# Side-chain changes in a minibinder against an NlpC/P60 domain protein

The target is an NlpC/P60 domain-containing protein from Eurotiomycetidae.

Target sequence: MKLLIAALFTTLASARTLHARNSTVGQQILDTALTASGVPYAWGGGDCAGPTGDQPPYDYGDVGYDCSGLVCWAVCQVTGRDLFTEGLRVTSSMYCADEATLGYKKYPYEERQAGDAVFFGGECSCADSSSIHHVGLMMDSGDRMWNAPNDRVNAVQENSIEGFGETPCPYVIRFT

Starting binder sequence: NKKVENLAANITDSMRRRLPKIDFDKNKERIVSFLMGFFKISEEDAQEVYDRLKAAKEEIKAAQ

Predicted structure:
Amino acid sequence: MKLLIAALFTTLASARTLHARNSTVGQQILDTALTASGVPYAWGGGDCAGPTGDQPPYDYGDVGYDCSGLVCWAVCQVTGRDLFTEGLRVTSSMYCADEATLGYKKYPYEERQAGDAVFFGGECSCADSSSIHHVGLMMDSGDRMWNAPNDRVNAVQENSIEGFGETPCPYVIRFT
Amino acid sequence: NKKVENLAANITDSMRRRLPKIDFDKNKERIVSFLMGFFKISEEDAQEVYDRLKAAKEEIKAAQ
């Protein structure tokens, strides 16, 4: 009887303590974004407070995220920083901001890890950034990303990067 | 032009289900203003994105 009670308390305490010690800001951002599983896609959807309706005039009752709105929301929830009000709301502005403006470091895609923002869009050139159009959060150092893909899928979900149909941009953003 | 083409193509691709529901004529000024502020582009470029999105709506409807 006493051994079972002691083992149970020890297991619960160890799990909570270990998780807290190992959780990076990037992992916390990813974990926050994971709670949005299945949330619909919305035109310009998402701010610091959560999912938002379609931007006017598109108030068709859809409440959700677009790709960069999900990231902005998750970053705000964990760090308190509102990328939207700082002009870093759209995918291209986020990817192409210099590190001083962005406040975060960029790393080669090959060094990607869980919680990093991964980007897509043609040549990924910041001299002409208009093609940079999609962002997700790496779920690990491999091929899995968490994202709001489009209104056909219409759900925040995991996608395979290799199966996404575009080459990821050469840099990721790490939120610490 | 390439900037406008990319923006219009990317918006169309992400919003194919919703584009046919938009009343572009009634909402022209609101759409152009949103595009200018959200993407930080000129009124001239935003007007061209608007025109391309309106054309994309008609192409999607015709393909149904």

All structures and binding outcomes here are computed predictions, and none comes from an experiment.

## The target's Asp151 and surrounding loops

The first mutant has glutamate in place of both Lys2 and Asn6, and lysine in place of Arg18. In the starting binder, which serves as the template, Lys2 grazes target Asp128 and Ser130, Asn6 hydrogen-bonds to target Ser130, and Arg18 forms salt bridges with target Asp54, Asp62 and Asp151. The predicted binding outcome, relative to the template, is a loss. No reliable pose emerges. Lysine may bridge the aspartates less well than arginine's broad guanidinium group, or the glutamates may be repelled by target Asp128.

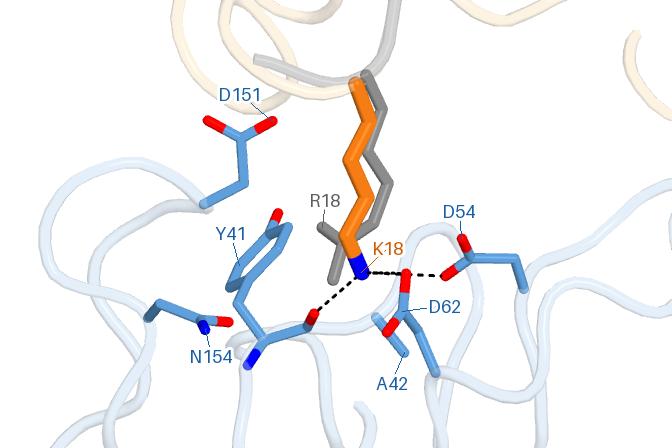
Lysine in place of binder Arg18 near target Asp54, Asp62 and Asp151, with the old side chain gray, the new one orange and target residues blue. The close-ups each come from a single predicted structure, whose polar contacts are dashed; only those that persist from model to model count as bonds in the text.

The next mutant has glutamate in place of Arg17, which hydrogen-bonds with target Asp151, and glutamine in place of Phe38, which rests on target Gly44, Arg89 and Val90. It is predicted to perform worse than the template, and its placement is uncertain. Losing a nonpolar ring against the valine is one plausible cause, though the changes are not separated here.

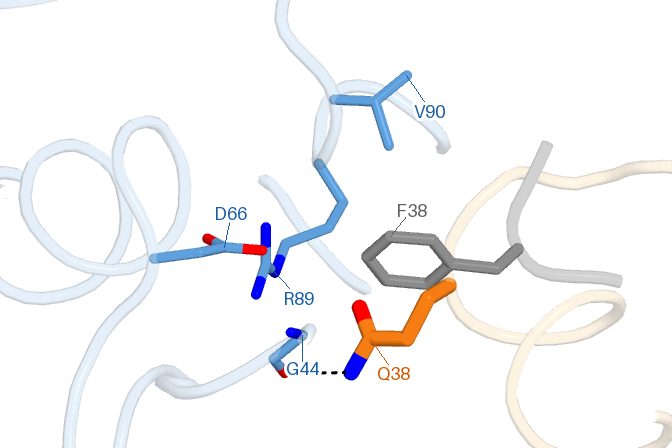
Glutamine in place of binder Phe38, with target Gly44, Arg89 and Val90.

Leucine in place of Ile22 alters a binder loop residue that touches target Tyr58. The modelled effect on binding is essentially nothing. Leucine reaches target Pro57 as well as Tyr58, and binder Asn6 gains a hydrogen bond to target Asp128, but neither brings an evident benefit. The template stays as it is.

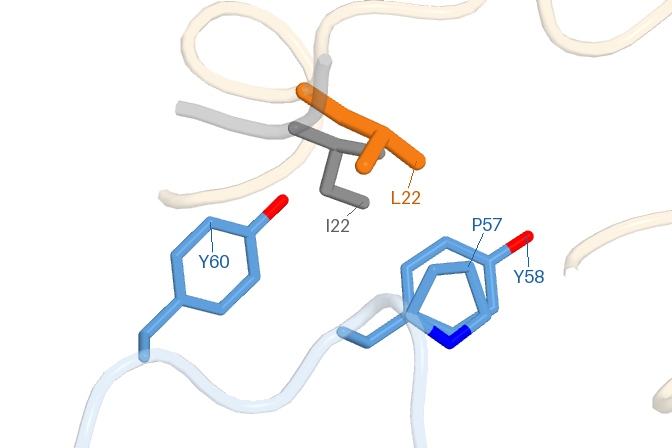
Leucine in place of binder Ile22, with target Pro57, Tyr58 and Tyr60.

Histidine in place of Ser14 is paired with tryptophan in place of Arg16. The serine lies against target Tyr41, the arginine sits near the like charge of target Arg152, and both hydrogen-bond to target Asp151 through their backbones. Against the template, the computed outcome is a loss, with no dependable pose. Either ring could crowd those close backbone contacts.

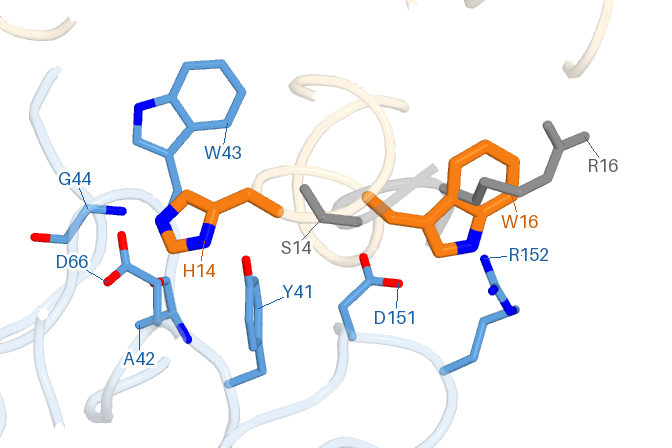
Histidine and tryptophan in place of binder Ser14 and Arg16, laid onto the template's pose near target Tyr41, Asp151 and Arg152.

Another mutant carries arginine in place of Asn10, lysine in place of Arg17 and glutamine in place of Phe38. The original residues contact target His133, Asp151 and the patch around Val90, respectively. This mutant is expected to perform worse than the template and cannot be placed with confidence. The recurrence of glutamine at binder position 38 casts suspicion on it without isolating it.

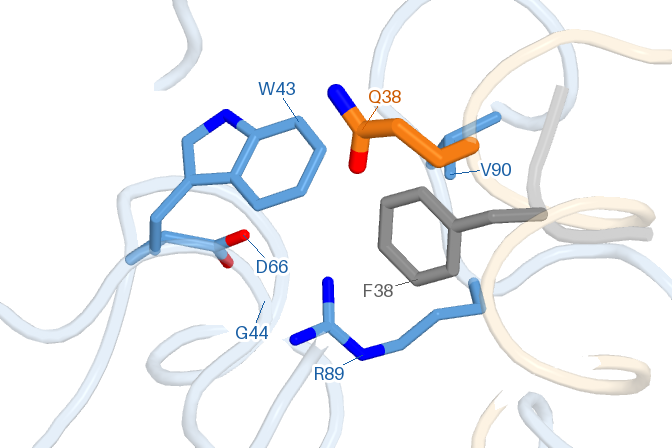
Glutamine in place of binder Phe38, with target Trp43, Gly44, Arg89 and Val90.

Arginine in place of Lys3, phenylalanine in place of Asn10 and glutamine in place of Arg17 alter the first helix where it meets target Ser130, His133 and Asp151, respectively. Their predicted effect is to reduce binding. The pose is unresolved, leaving no contacts to explain the result, although phenylalanine may be too bulky beside the target histidine.

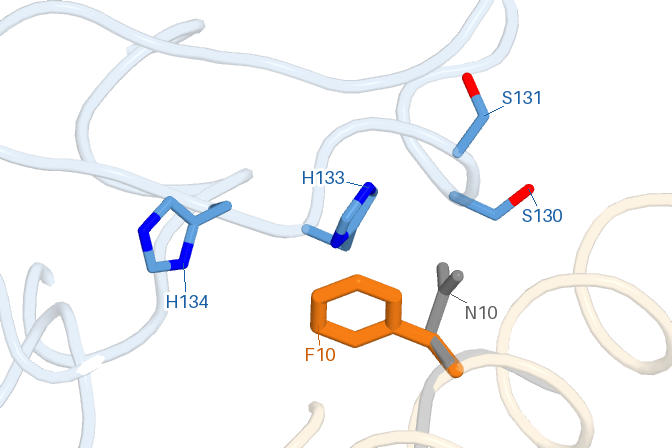
Phenylalanine in place of binder Asn10, laid onto the template's pose near target Ser130, Ser131, His133 and His134.

The following mutant has tyrosine in place of Lys3, phenylalanine in place of Arg18 and lysine in place of Phe38. The old side chains meet target Ser130, the aspartate cluster and the Val90 patch, respectively. The modelled outcome is a loss relative to the template, without a trustworthy pose. Phenylalanine cannot form salt bridges, and lysine would bring positive charge toward target Arg89, so either could be responsible.

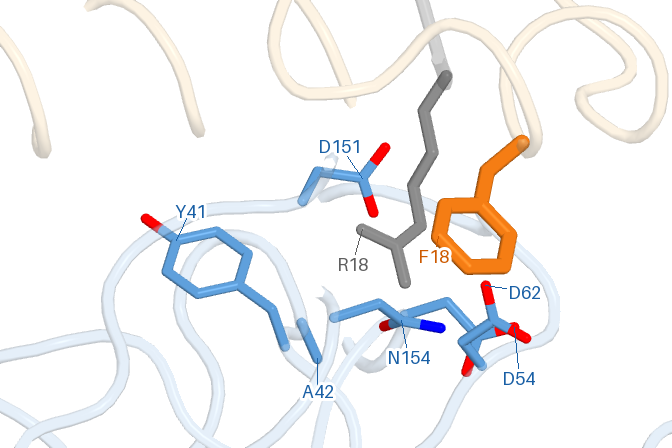
Phenylalanine in place of binder Arg18, with target Asp54, Asp62 and Asp151.

## The target's Pro56–Tyr60 loop, Tyr41 and Trp43

Valine in place of Ile22 is combined with lysine in place of Asn27. In the template, these positions touch target Tyr58 and Pro57, respectively. The mutant is predicted to perform better and becomes the template. Val22 contacts target Pro57, Tyr58 and Tyr60, with a backbone hydrogen bond to Tyr60, while Lys27 forms a salt bridge with target Asp59. Binder Met15, Arg18 and Leu19 also settle against target Tyr58, though binder Arg16 loses its backbone bond to target Asp151. The smaller valine may let the target loop approach more closely, and the new charge pair may help hold it.

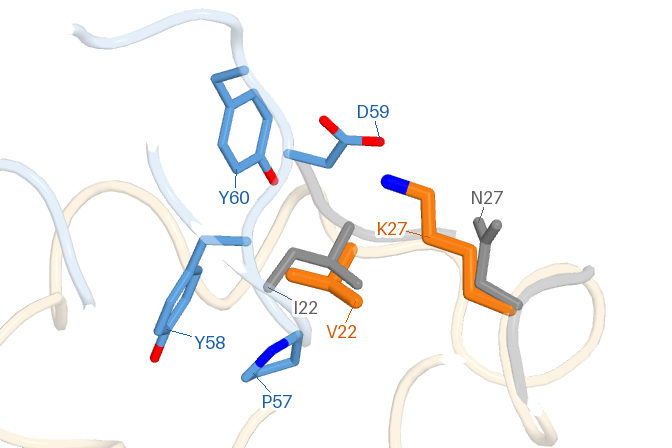
Valine and lysine in place of binder Ile22 and Asn27, with target Pro57, Tyr58, Asp59 and Tyr60.

The next changes are leucine in place of Ile11, which now touches target Trp43, Pro57 and Tyr58, and lysine in place of Ser14, beside target Tyr41. Their computed effect is to improve binding, and both enter the template. Leu11 keeps its contact with target Trp43 and its backbone bond to target Tyr58. Lys14 retains the serine's contacts and adds hydrogen bonds to target His134 and the backbone of target Pro149. Binder Arg16 regains its bond to target Asp151, while binder Asn10 loses one to target Ser130. Lysine's long, flexible reach offers a likely explanation, but leucine may contribute too.

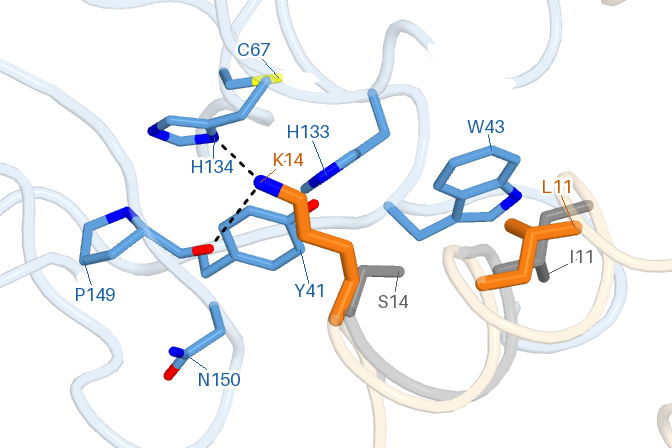
Lysine and leucine in place of binder Ser14 and Ile11, with target Tyr41, Trp43, His134 and Pro149.

Glycine in place of Met15 removes a side chain nestled among target Tyr41, Trp43, Tyr58 and Asp151. The predicted outcome is a large loss against the template, and no credible pose remains. Methionine probably fills the space between the aromatic rings, whereas glycine would leave a cavity and could also destabilize the helix.

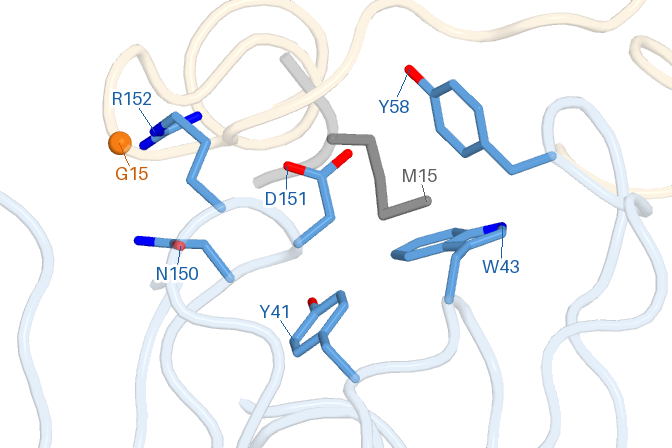
Glycine in place of binder Met15, laid onto the template's pose among target Tyr41, Trp43, Tyr58 and Asp151.

Isoleucine in place of Val22 restores the starting residue where valine contacts target Pro57, Tyr58 and Tyr60. This mutant is expected to perform far worse than the template. Isoleucine keeps the first two partners but loses both the packing and the backbone bond with target Tyr60. Binder Arg16 also loses contact with target Asp151 and Arg152, and binder Phe34 with target Trp43. One extra carbon seems enough to shift the fit, consistent with the similarly sized leucine offering no predicted advantage over isoleucine earlier.

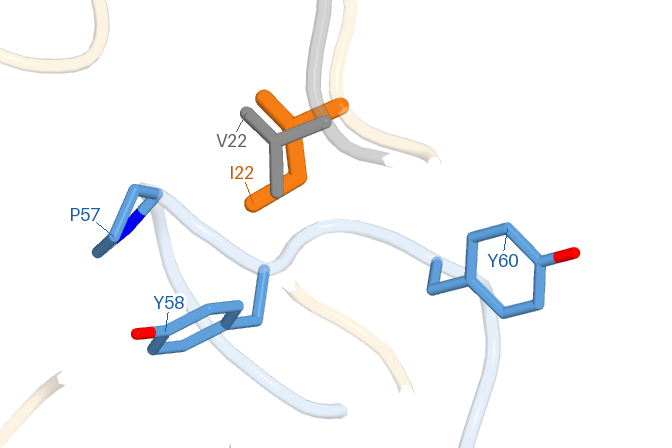
Isoleucine in place of binder Val22, with target Pro57, Tyr58 and Tyr60.

Threonine in place of Ile31 changes a second-helix residue that leans on target Pro57. Its modelled effect is to improve binding, so it joins the template. Thr31 touches both target Pro56 and Pro57. Binder Phe24 and Lys27 now reach target Pro57 too, with Lys27 hydrogen-bonding to its backbone, while binder Lys21 leaves target Tyr60. The threonine itself shows no hydrogen bond to the target, so the benefit probably comes from its smaller size.

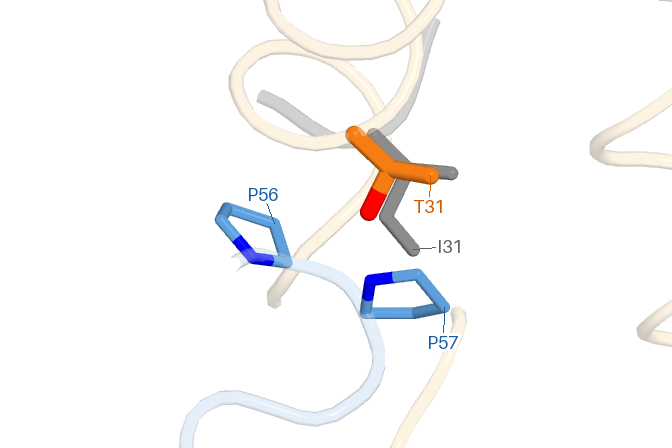
Threonine in place of binder Ile31, with target Pro56 and Pro57.

## Contacts with the target's Tyr58, Asp62 and Val90

One mutant has tyrosine in place of Leu19, which lies on target Tyr58, and threonine in place of Phe38, which covers target Trp43, Arg89 and Val90. The computed outcome is a large loss relative to the template, with no secure placement. Tyrosine may overfill its site, while threonine, like glutamine and lysine before it, lacks phenylalanine's broad nonpolar face.

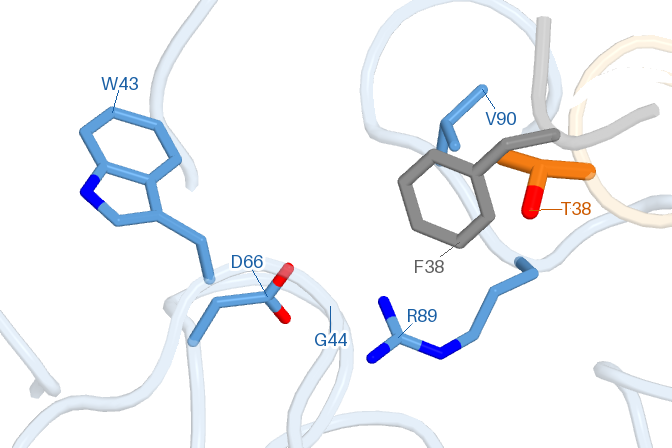
Threonine in place of binder Phe38, with target Trp43, Arg89 and Val90.

Tyrosine in place of both Asn6 and Arg30 accompanies methionine in place of Arg18. In the template, Asn6 hydrogen-bonds to target Ser130, Arg30 pairs with target Asp59, and Arg18 pairs with target Asp62. The mutant is predicted to perform far worse and has no reliable pose. The lost salt bridges and the added bulk are both possible causes.

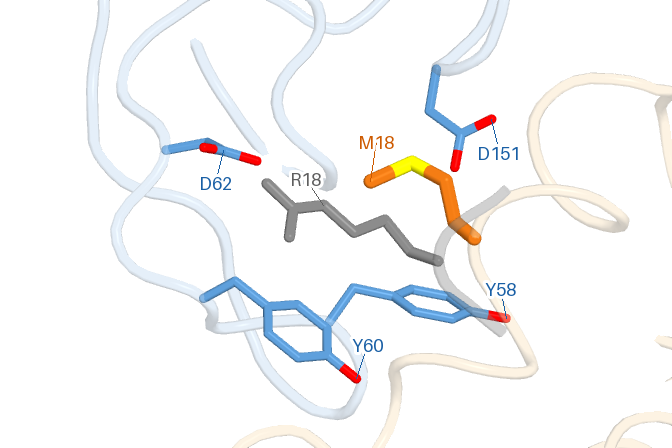
Methionine in place of binder Arg18, laid onto the template's pose near target Tyr60, Asp62 and Asp151.

A further mutant has leucine in place of Arg16, glutamine in place of Val22 and methionine in place of Phe24. Arg16 touches target Asp151 and Arg152, while the other two contact target Pro57 and, for the valine, Tyr58 and Tyr60. The expected effect is to reduce binding sharply, and the pose is indeterminate. A longer side chain at binder position 22 is a reasonable suspect given the isoleucine result, but the other changes may share the cost.

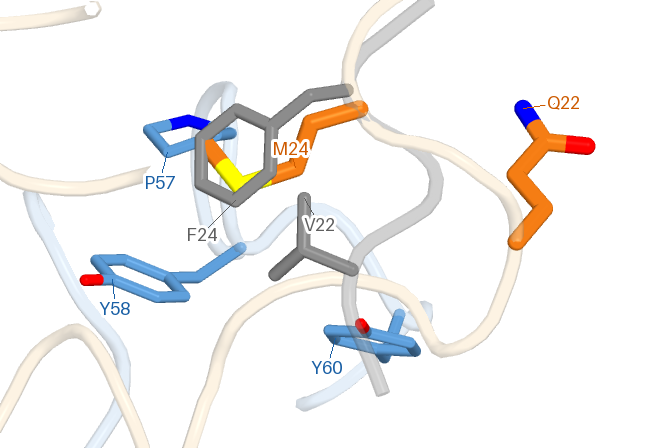
Glutamine and methionine in place of binder Val22 and Phe24, laid onto the template's pose near target Pro57, Tyr58 and Tyr60.

## The target's Arg152 and Ser130

Glutamate in place of Arg17 now appears alone, at a residue whose backbone and side chain both hydrogen-bond with target Asp151. The predicted outcome is a wash, and the template keeps arginine. Glu17 preserves the bond made by its backbone and lies against target Asp151 and Arg152. This tolerance suggests that glutamine at binder position 38 drove the earlier paired loss, although the template has since changed.

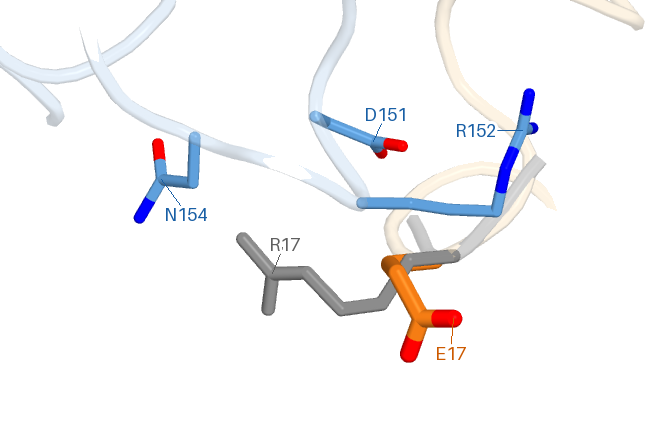
Glutamate in place of binder Arg17, with target Asp151, Arg152 and Asn154.

The next mutant has leucine in place of Lys3, glutamate in place of Arg16 and methionine in place of Arg30. Lys3 touches target Ser130, Arg16 lies against target Arg152, and Arg30 contacts target Pro56 and Asp59. It is predicted to perform better and becomes the template. Glu16 forms a salt bridge with target Arg152 and keeps the backbone bond to target Asp151. Met30 stays on target Pro56 without the salt bridge, and Leu3 only brushes the target. Binder Lys14 adds packing against target His134 and Asn150, while binder Asn6 loses its bond to target Ser130. Turning repulsion into attraction at position 16 is the most plausible reason, though that change is not tested alone.

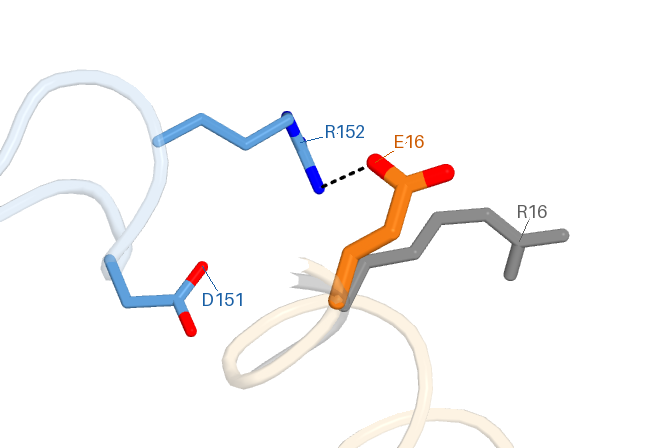
Glutamate in place of binder Arg16, with target Asp151 and Arg152.

Arginine in place of Leu3, which skims target Asp128 and Ser130, is paired with tyrosine in place of Glu16, the partner of target Arg152. The computed effect is to reduce binding greatly, leaving no convincing pose. Tyrosine gives up the charge pair and, like tryptophan earlier, may be too bulky here. Arginine at binder position 3 also appears in an earlier predicted loss, so the cause stays open.

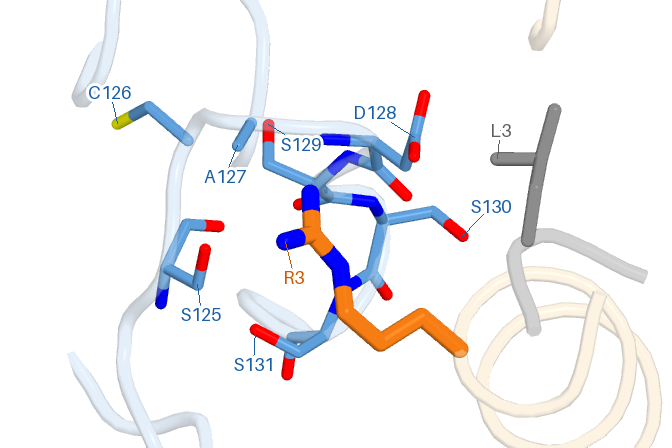
Arginine in place of binder Leu3, laid onto the template's pose near target Asp128, Ser130 and Ser131.

## The resulting interface

The best design is the template carrying Leu3, Leu11, Lys14, Glu16, Val22, Lys27, Met30 and Thr31. It is predicted to bind far better than the starting binder, and its interface is modelled with confidence.

Final binder sequence: NKLVENLAANLTDKMERRLPKVDFDKKKEMTVSFLMGFFKISEEDAQEVYDRLKAAKEEIKAAQ

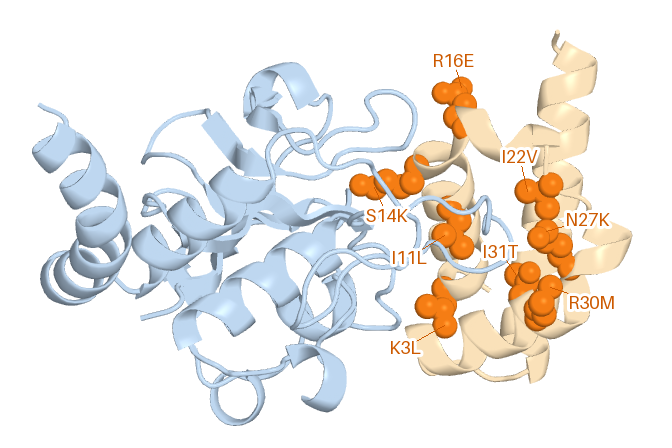
The whole final complex, with the target pale blue, the binder pale orange and side chains that differ from the start shown as orange spheres.

The predictions favor a nonpolar center against target Tyr41, Trp43 and Tyr58, supplied by binder Met15 with Leu11 and Leu19. Binder Phe34, Phe38 and Phe39 extend it across target Trp43 and toward Val90. Along the target's Pro56–Tyr60 loop, they favor compact side chains, valine at binder position 22 and threonine at 31, each supported by a single-change comparison.

Around this center, the predictions favor matched polar partners: binder Arg18 with target Asp62, binder Lys27 with target Asp59, binder Asp13 and Glu16 with target Arg152, and binder Lys14 reaching target His134 and Pro149. Backbone hydrogen bonds to target Asp151 persist, while binder position 17 accepts either charge.

The clearest things to avoid are stripping the side chain from binder position 15 and enlarging position 22. On the weaker evidence of combined changes, the predictions also disfavor replacing binder Arg18, putting a polar residue at 38, or placing an aromatic ring at 16.